The starting design is an antibody Fv that sits against a largely helical surface of its target, a Type I restriction modification DNA specificity domain-containing protein from Clostridiaceae. Every structure here is computed, and every statement about binding is a prediction drawn from a modelled interface rather than a measurement.

Target sequence: MFGDQNTNSKNLEKVYLKDISELITKGASPNWQGIEYVDDDTQTLFVTSENVREGYIDLSKKKYLMDAFNEKQKRSILNNGDFLINIVGASIGRAAQFNLDIKANINQAVALVRIKKGLVNDKYMLEYLNSPKALQMYKSMQVSVARANLSLQNINDLEILLPPMELQNQFANFVKQVDKLKFILHLV

Starting design: VH: QVQLVQSGAEVKKPGASVKVSCKASGYLFSSSLISWVRQAPGQGLEWMGWILVYKGVASYNQKLQGRVTMTTDTSTSTAYMELRSLRSDDTAVYYCARSSILFGEGFGYWGQGTLVTVSS VL: DIVMTQSPDSLAVSLGERATINCKSSQSLSDGDNPPFIVTWYQQKPGQPPKLLIYWTSYRASGVPDRFSGSGSGTDFTLTISSLQAEDVAVYYCQSNYINSFTFGQGTKLEIK

Structure prediction before any mutation:
């Protein structure tokens, strides 16, 4: 997976996601808050598991909530750089990064992970969260046969391989080049 | 632990194709970078290409592009290298090698090698 | 394609002495960033697959003795064996793994003088 036994093991630090994060939380249902959807793009953008795709946020279907939702759910107001992970249903484990200059919040099917400054390369972390290793961890953490879900404790306890920043940057650069190659193949 | 076991030696005529297999065990196959490297008798190592399994993307040495295809079968944890339109100078030992691309660790695990002999 | 050129092609060194193998790339392995850390070194003995020695230009692989070290930047890279041992007789290869070009040098044969 990520990491190899033939390298110096002191360069391969494992941490829990909670230990490198300043915030891990999830959103709430607007229905329980008495907050209505509105057709007003000056209000709060509402990001749900339908919007969180593997590596990007799909805004082809936008929903907005009255800004009052943010007063009741301050903890899940999105900042630039926040990672979003789907935690309910068939889309469990899809992860994206929020990088919009827009007021936004999330529902209960999305976890917000805000990582401490200077610890991760963003592309590295996004690829890790969507990697086969991460997907295997999500699968092993699911508990219910009636409805698949991940708890916030499951997200807190995700094991992250956290190499030195220089190695994270090397991986990020390589993956950017691979993604360019994949894009060219789709055009042909 | 981590093990790469390659298919057996092959003798081919010019113009034929060869497909060498590399069965992996002891790690999560889908998360690997697999490279193919060949070595003609008495010669140095020649990189042939790589495949990043989980992305399904391959890149080939320009000298071999058009004659080589690299594929994987995740259900059997096996990588394949097919070389077409064989010539006598394709006679070599063919290696598969595995790396974690995350750390730029190079190729720490190698298969035992597969001798391919191309003769009339 | 990146061409990696090793020098010398062959080297004879007395036991306990320093051996130095150079590797030069046909173009800079930096793409406007900090110096690249993507040169890999291998040792190969007859009848065996290559063995990883050095990755990311200067990091020793697990189990590789401290006498092996790597350095370099730009187009010029070096493998150094600080005190040659009998078991170090082998062919040594550098490899580029920058920008999806994993080209090997032609190899350097190291012998006991």
């Amino acid at each position: 997976m990520f990491g190899d036994q033939n390298t110096n093991s002191k360069n391969l630090e494992k941490v829990y996601l909670k230990d490198i994060s300043e915030l891990i939380t999830k959103g709430a249902s607007p229905n329980w808050q008495g907050i209505e959807y509105v057709d007003d793009d000056t209000q709060t953008l509402f990001v749900t598991s339908e919007n969180v795709r593997e590596g990007y946020i799909d805004l082809s279907k936008k929903k907005y909530l009255m800004d009052a939702f943010n007063e009741k759910q301050k903890r899940s107001i999105l900042n630039n750089g926040d990672f979003l992970i789907n935690i309910v249903g068939a889309s469990i484990g899809r992860a994206a990064q929020f990088n919009l200059d827009i007021k936004a919040n999330i529902n209960q099917a999305v976890a917000l992970v805000r990582i401490k400054k200077g610890l991760v390369n963003d592309k590295y972390m996004l690829e890790y969260l969507n990697s086969p290793k991460a997907l295997q961890m999500y699968k092993s953490m699911q508990v219910s046969v009636a409805r698949a879900n991940l708890s916030l404790q499951n997200i807190n306890d995700l094991e992250i391989l956290l190499p030195p920043m220089e190695l994270q940057n090397q991986f990020a650069n390589f993956v950017k080049q691979v993604d360019k190659l994949k894009f060219i193949l789709h055009l042909v | 632990q981590v093990q790469l076991v390659q298919s057996g030696a092959e003798v081919k005529k010019p113009g034929a194709s060869v497909k060498v297999s590399c069965k992996a065990s002891g790690y999560l196959f889908s998360s690997s970078l697999i490279s193919w490297v060949r070595q003609a008798p008495g010669q140095g190592l020649e990189w042939m290409g790589w495949i990043l399994v989980y992305k399904g993307v391959a890149s080939y040495n320009q000298k071999l592009q058009g004659r080589v295809t690299m594929t994987t079968d995740t259900s059997t944890s096996t990588a394949y290298m097919e070389l077409r339109s064989l010539r006598s100078d394709d006679t070599a030992v063919y290696y598969c090698a595995r790396s974690s691309i995350l750390f730029g660790e190079g190729f720490g695990y190698w298969g035992q090698g597969t001798l391919v002999t191309v003769s009339s | 394609d990146i061409v990696m050129t090793q020098s010398p092609d062959s080297l004879a060194v007395s036991l306990g002495e320093r051996a130095t193998i150079n590797c030069k790339s046909s173009q800079s392995l930096s793409d406007g960033d900090n110096p690249p850390f993507i040169v890999t070194w291998y040792q190969q003995k007859p009848g065996q697959p290559p063995k990883l020695l050095i990755y990311w230009t200067s990091y020793r692989a697990s189990g590789v003795p401290d006498r092996f070290s790597g350095s370099g930047s730009g187009t010029d890279f070096t493998l150094t064996i600080s005190s040659l041992q009998a078991e170090d007789v082998a062919v040594y290869y550098c490899q580029s793994n920058y920008i999806n070009s994993f080209t090997f040098g032609q190899g350097t044969k190291l012998e006991i003088k």

Heavy chain (HC) and light chain (LC) residues are numbered sequentially along each chain; residues without either label belong to the target. In CDR-H3, HC Ile101, Leu102 and Phe103 cover a hydrophobic patch that includes Tyr124, Leu167, Phe171 and Phe174. CDR-H2 lies along the helix bearing Val178, with HC Lys55 forming salt bridges to Glu127 and Asp179. CDR-H1 rests on Pro132, and both chains reach the target's N-terminal segment.

Design 1 combines HC Leu28→Asn, Ser100→Pro and Ile101→Asn, and predicted binding is greatly reduced. Originally, HC Leu28 lies against Pro132, HC Ser100 hydrogen-bonds to the backbone of Met1 and Gly3, and HC Ile101 meets Phe171 and Phe174. The mutant cannot be placed reliably. Polar side chains at hydrophobic contacts, or a proline constraining CDR-H3, could be responsible.

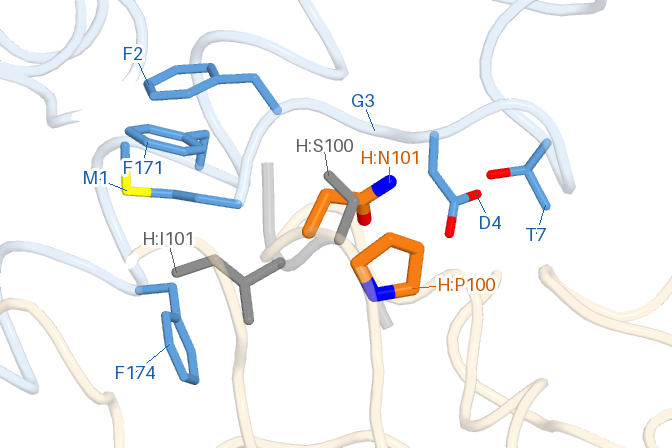
HC Ser100→Pro and Ile101→Asn near target Met1, Gly3, Phe171 and Phe174, with old side chains gray, new ones orange and target residues blue. Here and below, any dashes link polar atoms that lie close in one sampled model; the text goes by what most predictions agree on, which may be fewer bonds.

Design 2, with HC Leu28→Thr, Ser31→Tyr and Gly104→Leu, comes out behind the starting design. HC Thr28 loses Pro132, which HC Tyr31 takes up in place of the serine's hydrogen bond to Met1. HC Leu104 only grazes Gln170 and Phe174. The pose shifts and hydrogen bonds to Asn6 and Thr7 disappear, losses that the new packing apparently does not offset.

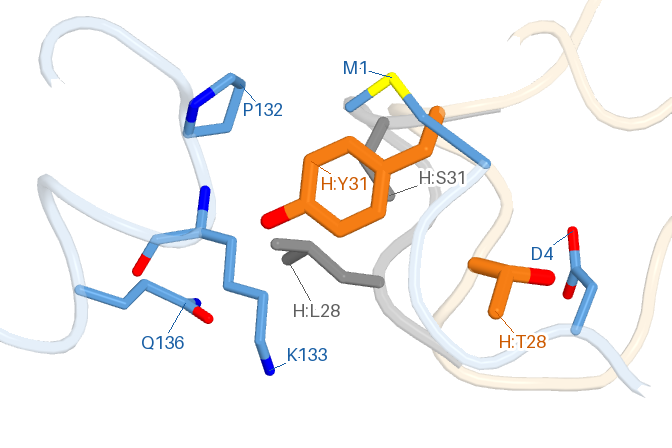
HC Ser31→Tyr and Leu28→Thr with target Met1, Pro132 and Lys133.

Design 3 makes the single mutation LC Phe102→Trp in CDR-L3, and predicted binding is essentially unchanged. The phenylalanine has no stable target contact, and the larger indole merely brushes Phe174. Nearby, HC Phe103 picks up Phe174 as HC Ile101 releases it, suggesting that contacts are mostly redistributed.

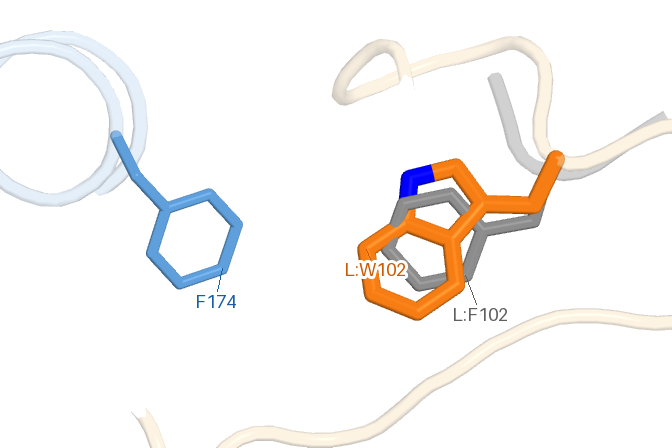
LC Phe102→Trp beside target Phe174.

With HC Lys55→Arg, Leu102→Met and Phe103→Tyr, design 4 is less likely to bind, by the model. HC Arg55 keeps both salt bridges but comes close to the positive Lys182. HC Met102 retains Tyr124 and Phe171 while losing Phe2. The largest change is at HC 103: phenylalanine nestles among Phe2, Gly3, Leu12, Pro163 and Leu167, whereas tyrosine hardly reaches even Met1. Its hydroxyl may be poorly accommodated in this nonpolar pocket.

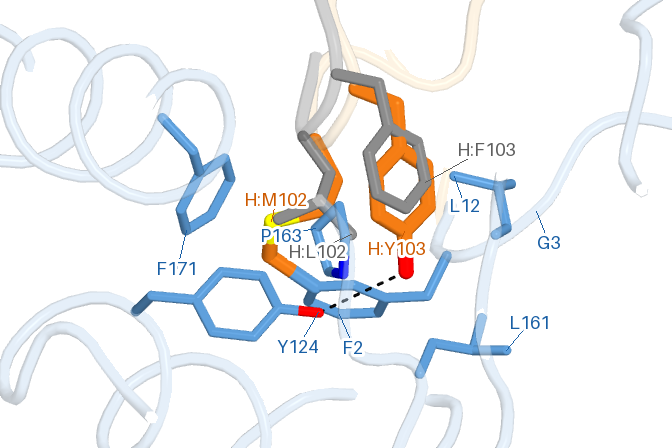
HC Phe103→Tyr and Leu102→Met with target Phe2, Leu12, Tyr124, Pro163 and Phe171.

In design 5, HC Ser31→Asp, HC Leu33→His and LC Tyr59→Val are predicted to destabilize the complex severely. The original residues respectively hydrogen-bond to Met1, skim Phe174 and lie against Asn11. No dependable pose emerges, and these modest contacts do not reveal which mutation is at fault.

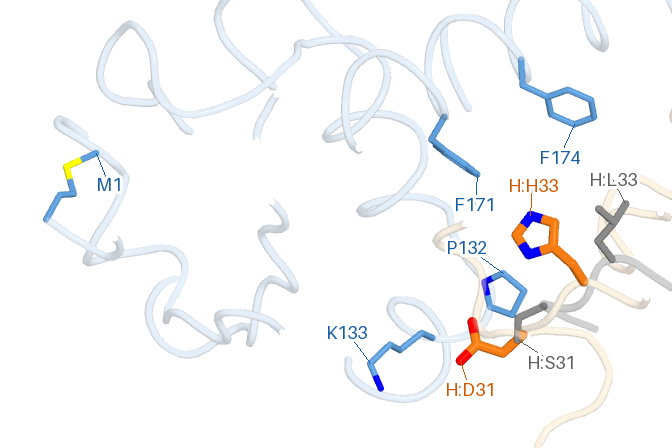
HC Ser31→Asp and Leu33→His near target Met1, Pro132 and Phe174.

Design 6 introduces HC Leu102→Phe, LC Pro35→Ala and LC Ile99→Phe, and predicted binding is improved. In a shifted pose, HC Phe102 keeps Tyr124 and Phe171 and exchanges Phe2 for Leu12 and Leu161. LC Phe99 spans Phe174, Gln177, Val178 and Leu181, where isoleucine reaches only Gln177. LC Ala35 makes slight contact with Gln170 and Asn173. The broad rings plausibly cover the hydrophobic surface better, though their contributions are not separated. All three mutations are carried forward in the new best design so far.

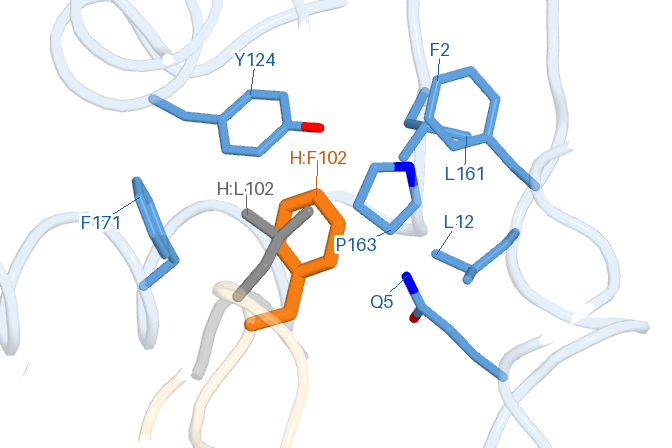
HC Leu102→Phe among target Phe2, Leu12, Tyr124, Leu161 and Phe171.

Design 7 adds HC Ser30→Pro, Gly108→Ile and Tyr109→Val and comes out about level with design 6. HC Pro30 still rests on Pro132, and HC Val109 on Asn6. HC Ile108 gains packing against Asn6 and Asn8, while LC Tyr59 loses Asn11. These small exchanges seem to balance, and the mutations are not kept.

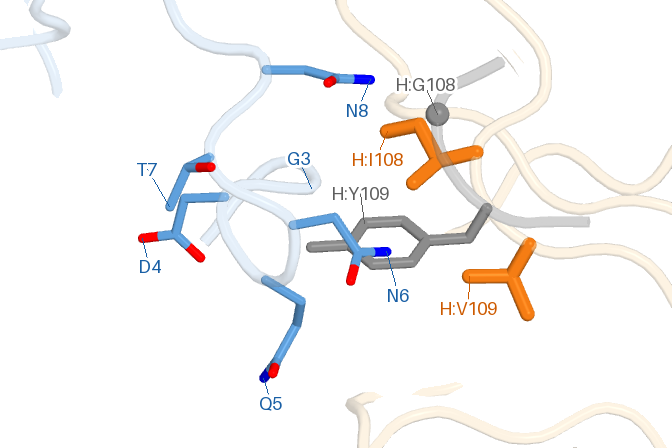
HC Gly108→Ile and Tyr109→Val beside target Asp4, Asn6 and Asn8.

HC Ser30→Phe, HC Phe103→Leu and LC Asp33→Leu, together in design 8, reduce predicted binding. The Fv adopts a different pose. HC Phe30 leaves the serine's place at Pro132 for Tyr124, Tyr128, Ser131 and Phe171. HC 103 gives up Gln170 and Phe171 and moves along the helix toward Val178 and Leu181, while LC Leu33 meets Leu187. The new hydrophobic contacts apparently support a less favorable arrangement.

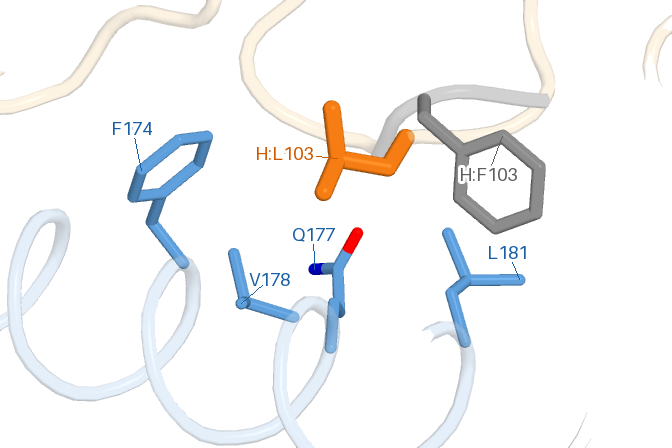
HC Phe103→Leu with target Phe174, Gln177, Val178 and Leu181, the old binder superposed on the new pose.

Design 9 carries HC Leu28→Thr, HC Phe102→Leu and LC Tyr55→Asp, and falls far behind design 6 in the prediction. HC Thr28 hydrogen-bonds to Gln136 but no longer covers Pro132 and Lys133. Of the phenylalanine's partners, HC Leu102 holds only Phe171. In the framework, LC Asp55 trades packing on Thr7 and Asn8 for a salt bridge to Lys10, and the pose shifts. The new polar bonds seem insufficient to replace the lost packing.

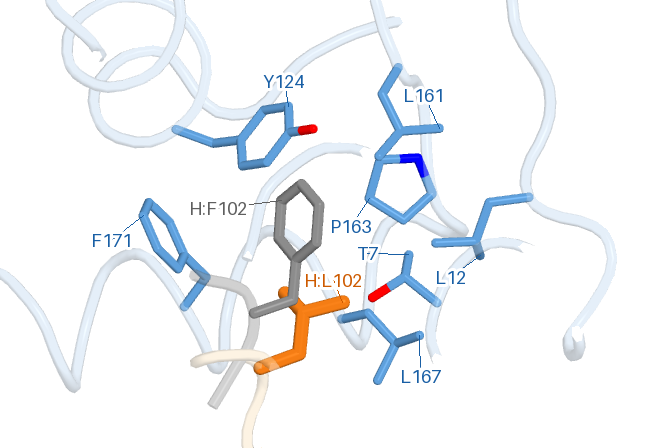
HC Phe102→Leu with target Leu12, Tyr124, Leu161 and Phe171.

Design 10 changes only HC Ser100→Asp, which is predicted to stabilize the complex. In design 6 the serine no longer has a persistent partner, whereas the aspartate forms a salt bridge with Lys133. The pose adjusts, bringing HC Ile101 back onto Phe174 and HC Phe102 against Glu127. The gain belongs to this mutation, probably through charge pairing and the accompanying repacking, and this becomes the best design so far.

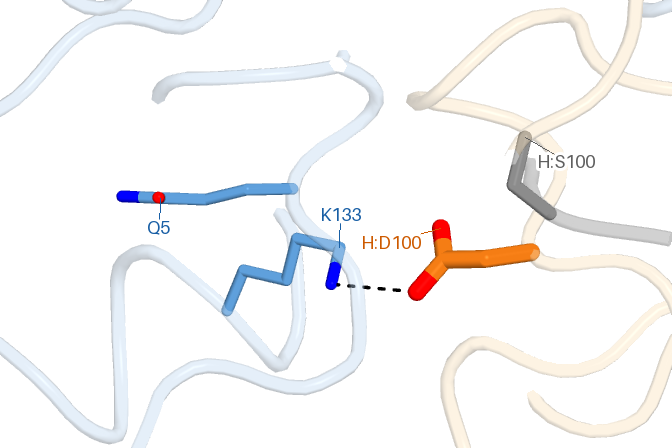
HC Ser100→Asp with target Gln5 and Lys133.

For design 11, which combines HC Tyr54→Leu, Ala58→Thr and Tyr109→Trp, predicted binding drops sharply. HC Tyr54 both hydrogen-bonds to Glu127 and lies on Pro132, whereas HC Ala58 and Tyr109 only graze Leu181 and Asp4. The mutant has no reliable pose. Leucine cannot supply the hydrogen bond, a plausible cause, although the other mutations may contribute.

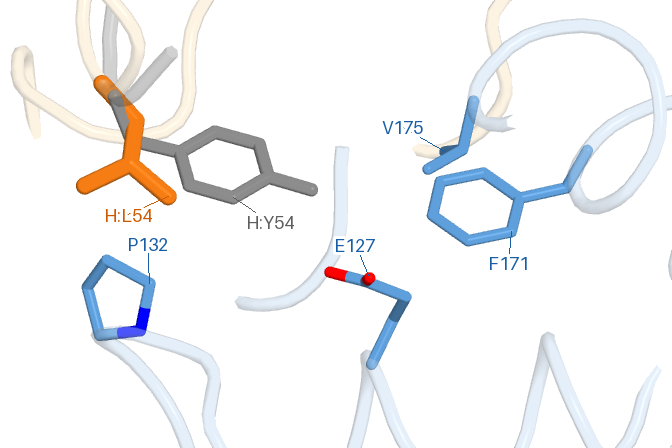
HC Tyr54→Leu near target Glu127 and Pro132.

HC Leu28→Asp, Asp100→Glu and Phe102→Gly make design 12 much less likely to bind than design 10, by the model. HC Asp28 keeps only faint contact with Pro132 and Lys133. In the shifted pose, HC Glu100 misses Lys133 despite retaining the charge, and just brushes Ser9. Glycine removes the ring that lies against Tyr124, Glu127, Tyr128, Ser131, Lys133 and Phe171, probably leaving a gap and loosening the loop.

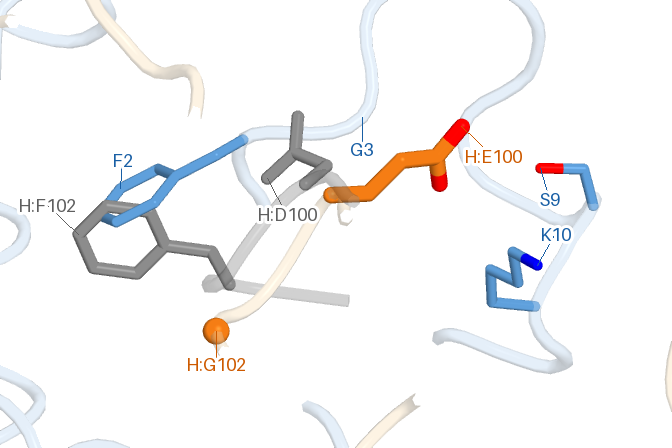
HC Phe102→Gly and Asp100→Glu with target Phe2, Gly3, Ser9 and Lys10, the old binder superposed on the new pose.

Design 13 has LC Phe99→Ser alone, and predicted binding is reduced. The phenylalanine covers Phe174, Gln177 and Val178, while serine makes no lasting contact. This isolated mutation suggests that the helix face needs a side chain large and nonpolar enough to reach and cover it.

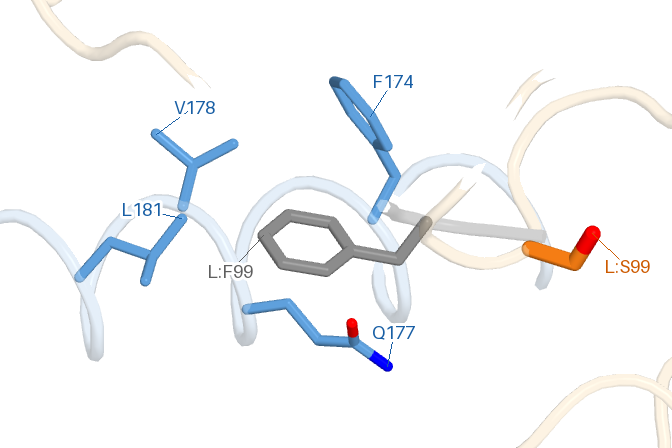
LC Phe99→Ser opposite target Phe174, Gln177, Val178 and Leu181.

Design 14 brings together HC Phe107→Asn, LC Gly32→Ser and LC Pro36→Ile, and comes out ahead of design 10 in the prediction. Direct contacts explain little: HC 107 has no steady partner before or after, LC Ser32 loses the glycine's backbone hydrogen bond to Asn173, and LC Ile36 lightly touches Leu167 and Gln170. The pose shifts, however, and HC Phe103 gains Tyr124, Pro163 and Phe171, so the benefit may come indirectly from how the loops sit. All three mutations pass into the best design so far.

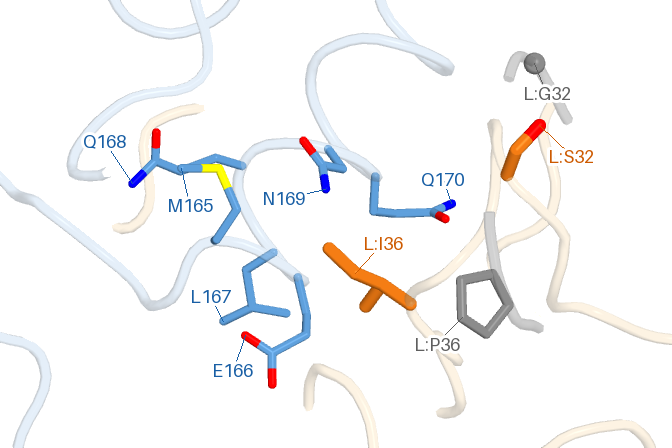
LC Pro36→Ile and Gly32→Ser near target Leu167 and Gln170, the old binder superposed on the new pose.

LC Asn34→Phe, the sole mutation in design 15, leaves predicted binding about the same. The ring reaches Gln177, which the asparagine does not, and LC Ser30 gains a backbone hydrogen bond to Gln170. Covering this polar residue apparently adds little, and the mutation is not retained.

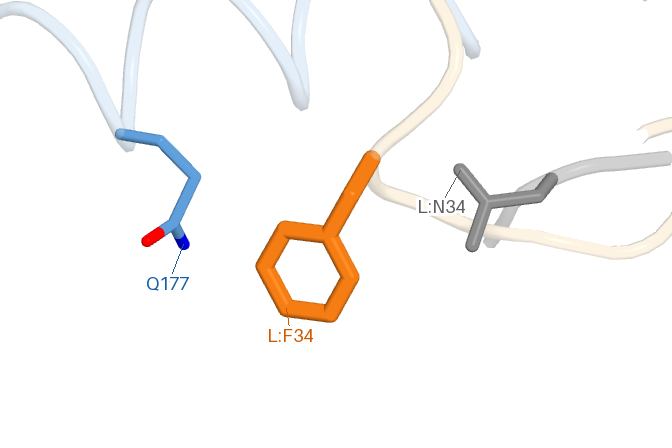
LC Asn34→Phe beside target Gln177, the old binder superposed on the new pose.

In design 16, HC Leu52→Tyr, LC Asp33→Ser and LC Tyr59→Arg are predicted to destabilize the complex greatly relative to design 14. HC Tyr52 adds Phe174 to its contact with Val178, and LC Ser33 stays on Asn173. LC Arg59 abandons the tyrosine's hydrophobic partners, Leu12 and Leu167, for Asn11. As the pose shifts, HC Tyr54 loses its hydrogen bond to Glu127 and HC Phe103 loses Tyr124 and Pro163. Extra bulk in CDR-H2 or a charge beside the leucines could drive this displacement.

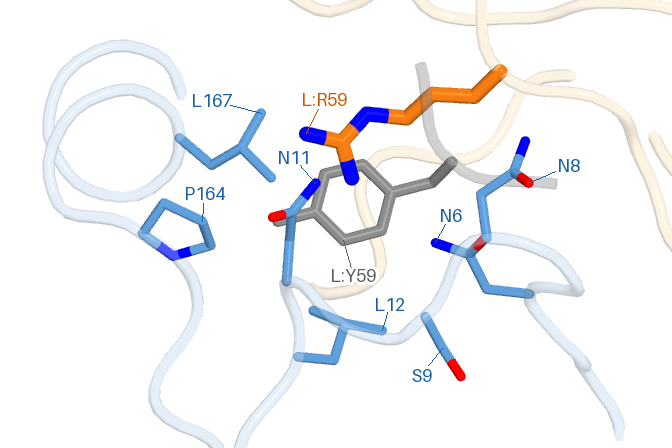
LC Tyr59→Arg with target Asn11, Leu12 and Leu167.

Design 14 is the best overall, with a confidently modelled interface and predicted binding far above that of the starting design. It carries HC Ser100→Asp, Leu102→Phe and Phe107→Asn, together with LC Gly32→Ser, Pro35→Ala, Pro36→Ile and Ile99→Phe.

Final design: VH: QVQLVQSGAEVKKPGASVKVSCKASGYLFSSSLISWVRQAPGQGLEWMGWILVYKGVASYNQKLQGRVTMTTDTSTSTAYMELRSLRSDDTAVYYCARSDIFFGEGNGYWGQGTLVTVSS VL: DIVMTQSPDSLAVSLGERATINCKSSQSLSDSDNAIFIVTWYQQKPGQPPKLLIYWTSYRASGVPDRFSGSGSGTDFTLTISSLQAEDVAVYYCQSNYFNSFTFGQGTKLEIK

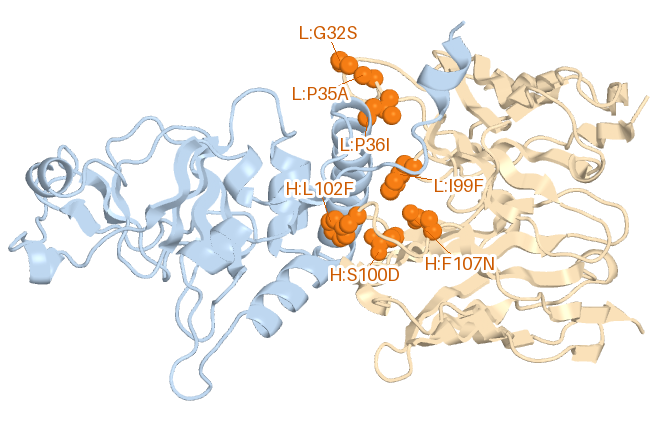
The whole final complex, with the target pale blue, the binder pale orange and side chains that differ from the start as orange spheres.

Against this target, the predictions favor hydrophobic coverage of the surface around Tyr124, Phe171, Phe174 and Val178, bordered by well-placed charges. Single mutations support an aspartate at HC 100, paired with Lys133, and a large nonpolar side chain such as phenylalanine at LC 99. Evidence from combined mutations and contacts points to isoleucine at HC 101, phenylalanine at HC 102 and 103, and leucine at HC 28 over Pro132. It also favors keeping HC Tyr54 bonded to Glu127, HC Lys55 between Glu127 and Asp179, and LC Tyr59 against Leu12 and Leu167. The predictions give no reward for extra bulk at LC 34 or LC 102, and they argue against smaller or more polar residues at the hydrophobic anchors, or new contacts that displace CDR-H3 from its patch.